# Nanobody substitutions against a Rhizoctonia solani inhibitor I9 domain

Target, an inhibitor I9 domain-containing protein from Rhizoctonia solani: MDTLPKYLVMLHDDVLKEDVDAITTGLVKAGGQITSEYSSTSNTFGALITNDYKQVLDDRSHPLGSKVMKIELDTLVRVH

Starting nanobody: QVKLQQSGGGLVQPGGSLRLSCAASESISGAETMGWYRQAPGNQRELVATITSRGSTQYADSVKGRFTISRDNAKNTVYLQMNNLEPGDTAVYYCNLLIRGESGELELYWGQGTQVTVSS

The site is mostly strand, comprising target L4, K6, Q33 to S36, L48 and T75 to V79, with helix residue V28 and loop residues G32, E37 and H80 alongside. Nothing here is measured: the structures are predictions, and every outcome is inferred from them.

Nanobody numbering is sequential, and residues are the binder's unless marked as the target's. Each variant is made from, and compared with, the best design so far, which changes only when substitutions are kept.

## L to N at position 98

L98 in CDR3 rests against target T35 and V77. Does N weaken binding?

Prediction: Yes, greatly. No reliable pose emerges, probably because a polar amide is a poor replacement for leucine against these methyl-bearing side chains.

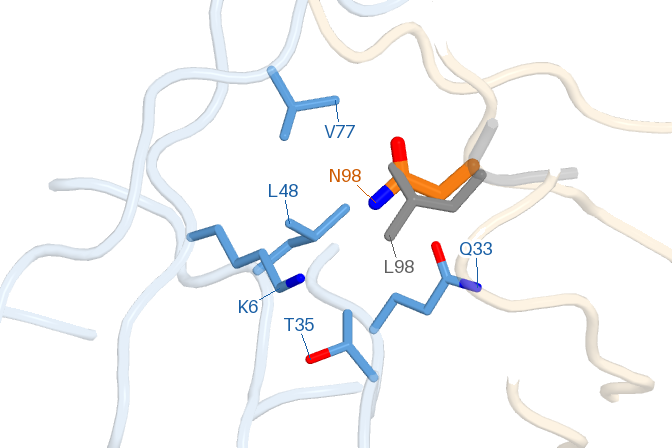
L to N at position 98 near target Q33, T35 and V77, with the old side chain gray, the new orange and the target's residues blue. Throughout, dashed lines are the polar contacts of just the one model drawn; the discussion ignores those that don't recur across predictions.

## S to N at position 56

S56 in CDR2 touches and hydrogen-bonds to target E37. Is the N variant better, worse or the same?

Prediction: About the same. N56 keeps both interactions, so either small donor seems to suit the carboxylate.

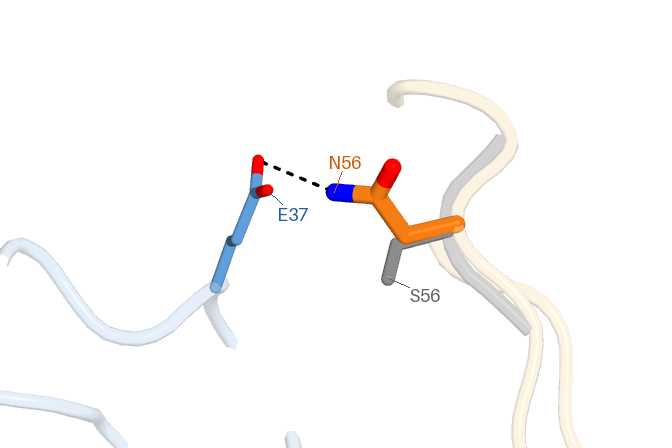
S to N at position 56 beside target E37, with the old binder laid onto the new pose.

## L to V at position 106

L106 in CDR3 contacts target K6 and V77 and pairs backbones with target R78. What effect is expected from V?

Prediction: Essentially none. V106 trades target K6 for T75 while keeping the other interactions, so a shorter hydrophobic residue appears sufficient.

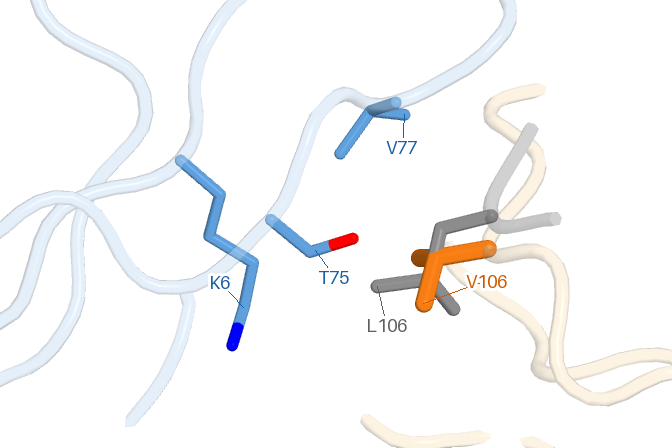
L to V at position 106 near target K6, T75 and V77.

## Y to L at position 109

Y109 in CDR3 lies against target H80. What affinity change is expected with L?

Prediction: None to speak of. L109 still meets target H80, and binder Q1 joins it, suggesting that tyrosine's ring is replaceable.

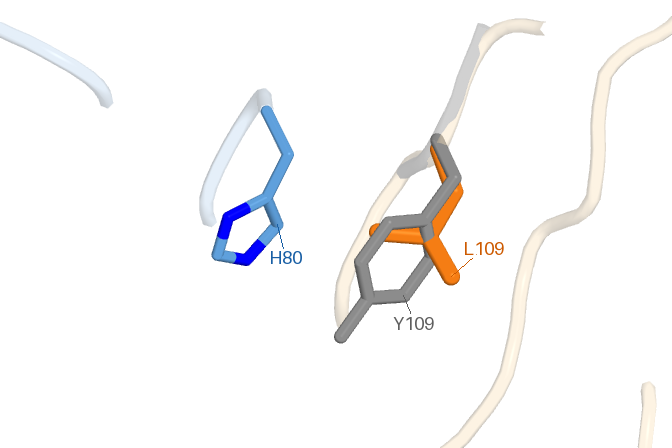
Y to L at position 109 beside target H80.

## L to Y at position 98

L98 bridges target T35 and V77. Does binding rise with Y?

Prediction: No, it falls sharply. The complex cannot be modelled with confidence. The ring may be too bulky for a space that fits leucine.

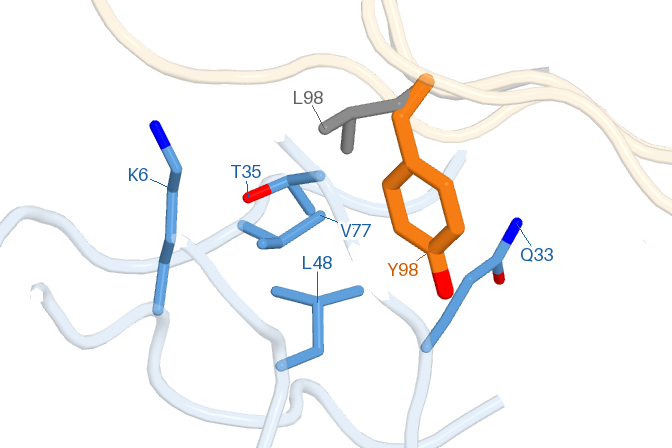
L to Y at position 98 near target Q33, T35 and V77.

## L to I at position 106, L to F at position 108

L106 meets target K6, V77 and the R78 backbone. L108, also in CDR3, touches target V79 and pairs backbones with target R78 and H80. Do I and F together weaken binding?

Prediction: Yes, they do. The pose becomes uncertain. Altered shapes may disturb the strand pairing, but neither substitution can be singled out.

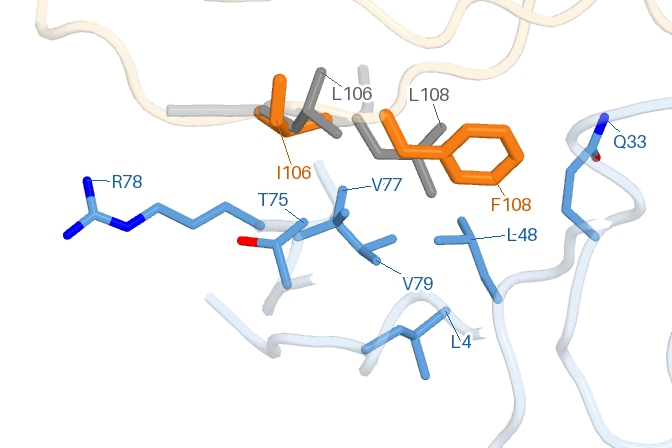
L to I at position 106 and L to F at position 108 near target L4, V77, R78 and V79.

## Y to N at position 109

Y109 leans on target H80. Is the N variant better, worse or the same?

Prediction: About the same. N109 only grazes target H80, while binder Q1 gains a contact there that may compensate.

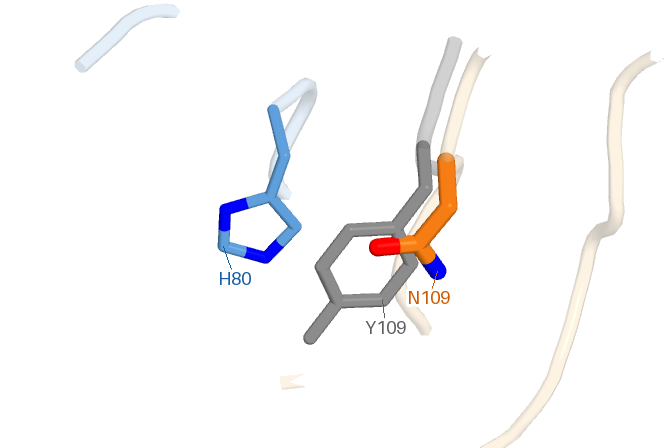
Y to N at position 109 beside target H80.

## T to R at position 33, Y to W at position 109

T33 in CDR1 touches target T35, and Y109 touches target H80. What effect is expected from R and W together?

Prediction: Diminished binding. No dependable pose is found. A long arginine could crowd the target strand, though this variant cannot separate the two substitutions.

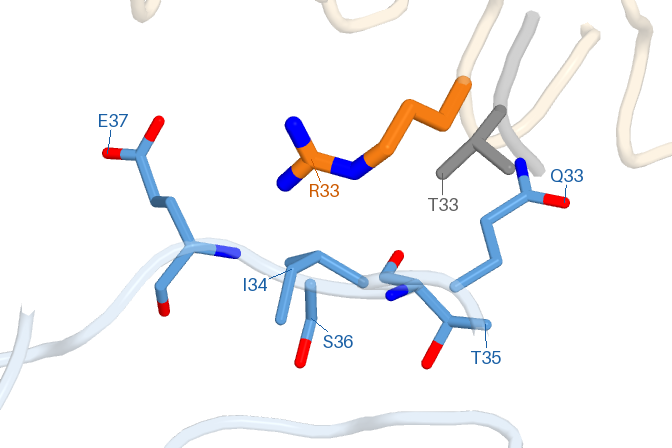
T to R at position 33 near target Q33 to E37.

## L to D at position 108

L108 covers target V79 and hydrogen-bonds through its backbone to target R78 and H80. What affinity change is expected with D?

Prediction: A large decrease. The model settles on no trustworthy pose, plausibly because burying a charge against a hydrophobic surface is costly.

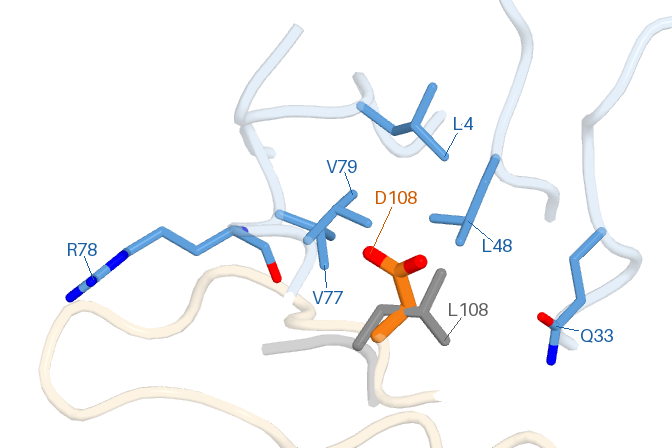
L to D at position 108 near target L4, V77 and V79, with the variant laid onto the earlier design's pose.

## G to Y at position 35, Q to I at position 58

G35 in CDR1 has no steady target contact, and Q58 in CDR2 just brushes target I34. Does binding rise with Y and I, respectively?

Prediction: Yes, it rises, and both are kept. Y35 lies against target Q33 and hydrogen-bonds to the target I34 backbone, while I58 stays marginal. Binder T33 swaps its packing against target T35 for a backbone hydrogen bond, and binder E32 loses its salt bridge to target K6. Tyrosine may fill a gap left by glycine, but its contribution is not isolated.

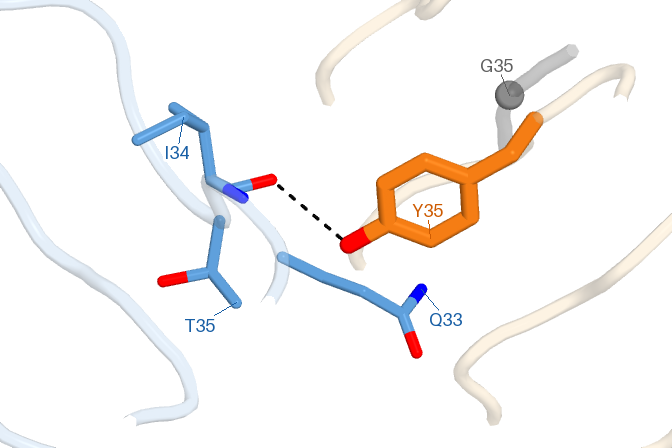
G to Y at position 35 near target Q33, I34 and T35.

## I to M at position 58

I58 scarcely reaches target I34. Does M weaken binding?

Prediction: No, binding looks unaffected. M58 makes fuller contact with target I34, and binder E32 regains its salt bridge to target K6. These contacts do not explain the flat result.

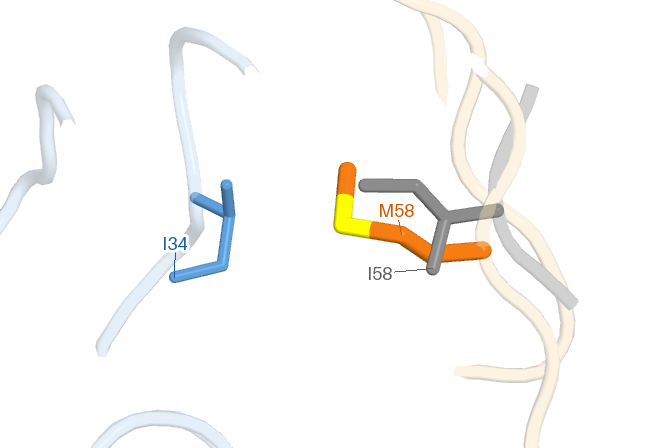
I to M at position 58 beside target I34.

## T to V at position 33, Y to S at position 109

T33 hydrogen-bonds to the target T35 backbone, and Y109 now both touches and hydrogen-bonds to target H80. Is the variant with V and S better, worse or the same?

Prediction: Worse. V33 touches target T35 without the hydrogen bond, S109 hardly reaches target H80, and binder E107 stops resting on target R78. Thinner contact around the target's tail may matter, but either substitution could be responsible.

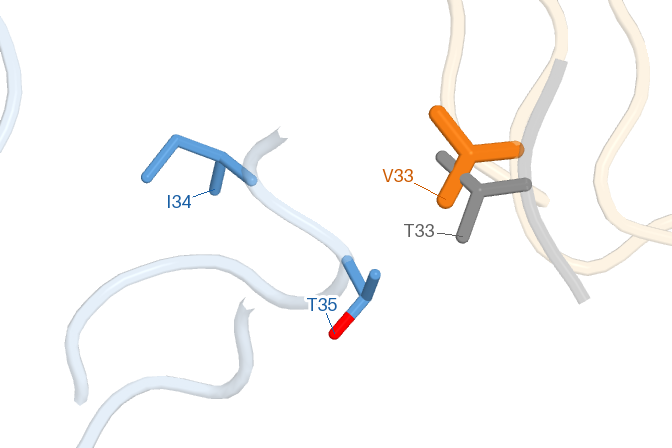
T to V at position 33 near target I34 and T35.

## L to R at position 106

L106 sits against target K6 and V77 while pairing with the target R78 backbone. What effect is expected from R?

Prediction: Greatly diminished binding. No convincing pose remains. Arginine likely brings unwelcome positive charge near target K6 and suits target V77 poorly.

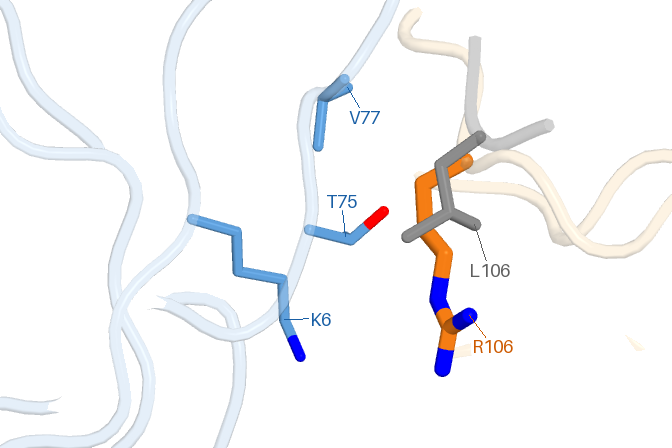
L to R at position 106 near target K6, T75 and V77.

## E to I at position 105

E105 in CDR3 forms a salt bridge with target R78. What affinity change is expected with I?

Prediction: None to speak of. I105 lies along target R78, and the salt bridge from binder E32 to target K6 returns. These gains may offset the lost charge pair.

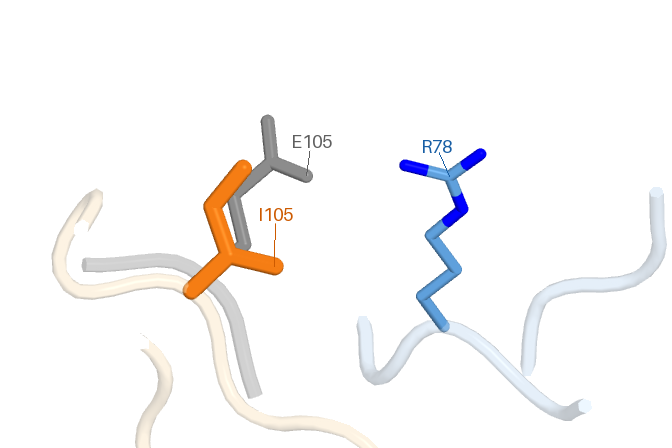
E to I at position 105 beside target R78.

## T to S at position 50, T to R at position 52

In CDR2, T50 skims target I34, and T52 skims target T35, S36 and E37. Does binding rise with S and R, respectively?

Prediction: No, it falls. R52 contacts target I34 and forms a salt bridge with target E37, while S50 grazes target V28. Binder I58 now meets target T25, V28 and K29. However, binder T33 loses its hydrogen bond to target T35, L98 leaves target V77, and E105 loses its salt bridge to target R78. Together the substitutions seem to shift the binder at CDR3's expense.

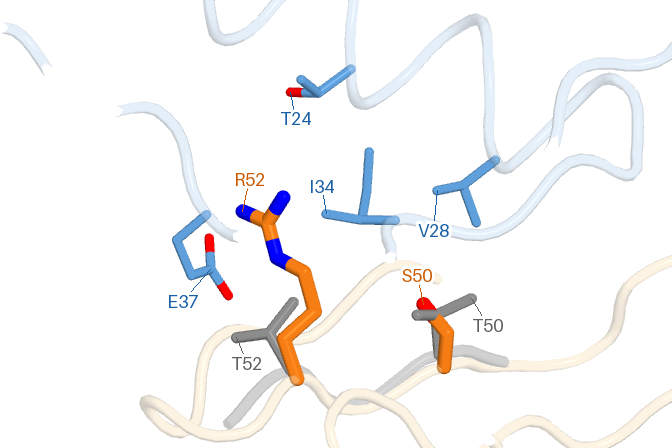
T to S at position 50 and T to R at position 52 near target V28, I34 and E37, with the old binder laid onto the new pose.

## Y to W at position 109

Y109 rests on target H80 and hydrogen-bonds to it. Does W alone weaken binding?

Prediction: No, it strengthens it, and W109 is kept. It contacts target H80 without the hydrogen bond, and binder L108 gains target V77. Binder E107 loses its packing against target R78 and its hydrogen bond to target H80. The broader ring may seat CDR3 better. This casts suspicion on R33 in the earlier pairing, although the background differs.

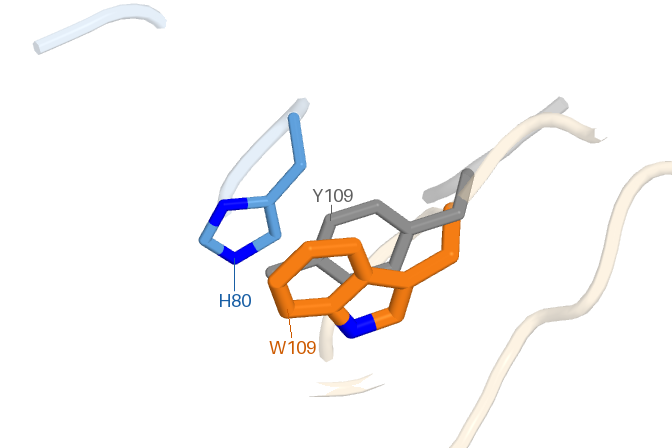
Y to W at position 109 beside target H80.

## T to A at position 33

T33 touches target T35 and hydrogen-bonds to its backbone. Is the A variant better, worse or the same?

Prediction: Far better, and A33 is kept. It only brushes target I34 and T35, but CDR2 gains contacts: T52 meets target S36 and hydrogen-bonds to target E37, which R54 also touches. S56 gives up its hydrogen bond to target E37. Removing bulk probably lets the neighboring loop settle closer.

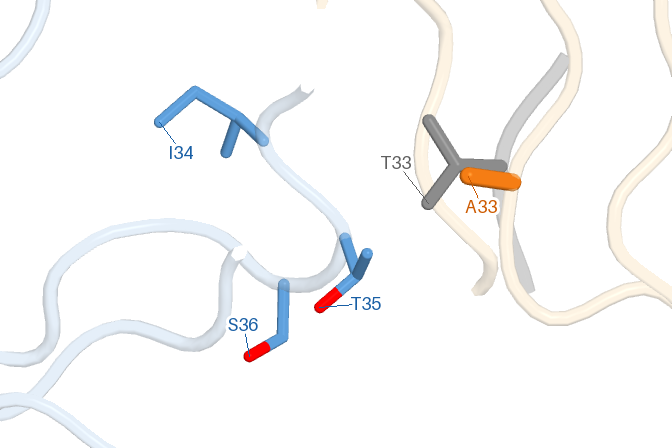
T to A at position 33 near target I34, T35 and S36.

## What the predictions favor

The overall best design carries A33, Y35, I58 and W109. Its modelled interface is confident, and it is predicted to bind far better than the start.

Final sequence: QVKLQQSGGGLVQPGGSLRLSCAASESISGAEAMYWYRQAPGNQRELVATITSRGSTIYADSVKGRFTISRDNAKNTVYLQMNNLEPGDTAVYYCNLLIRGESGELELWWGQGTQVTVSS

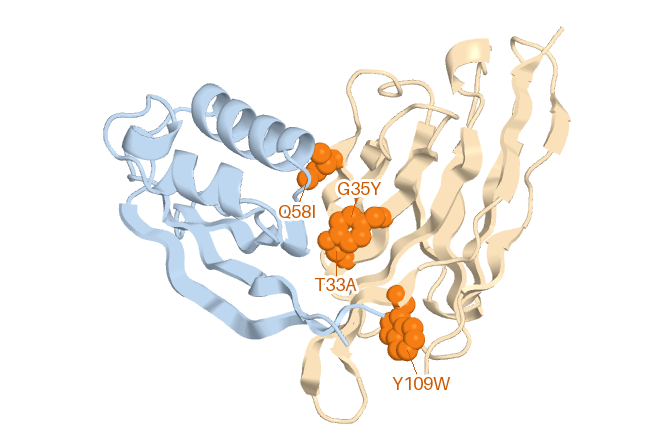
The whole final complex, with the target pale blue, the binder pale orange and side chains that differ from the start as orange spheres.

The predictions favor a CDR3 that pairs backbones with target R78 and H80 and covers target T35, V77 and V79 with aliphatic side chains. That means leucine at binder positions 98 and 108, and leucine or valine at 106. Tryptophan does best at 109, against target H80, though leucine and asparagine roughly match tyrosine.

Along target Q33 to E37, they favor a small alanine at binder position 33, tyrosine at 35 (tested only with I58), and polar CDR2 residues facing target E37. Positions 56, 58 and 105 each tolerate the alternative tested alone.

The models argue against a polar or bulky residue at 98, positive charge at 106, negative charge at 108, and CDR2 changes that gain a salt bridge while loosening CDR3.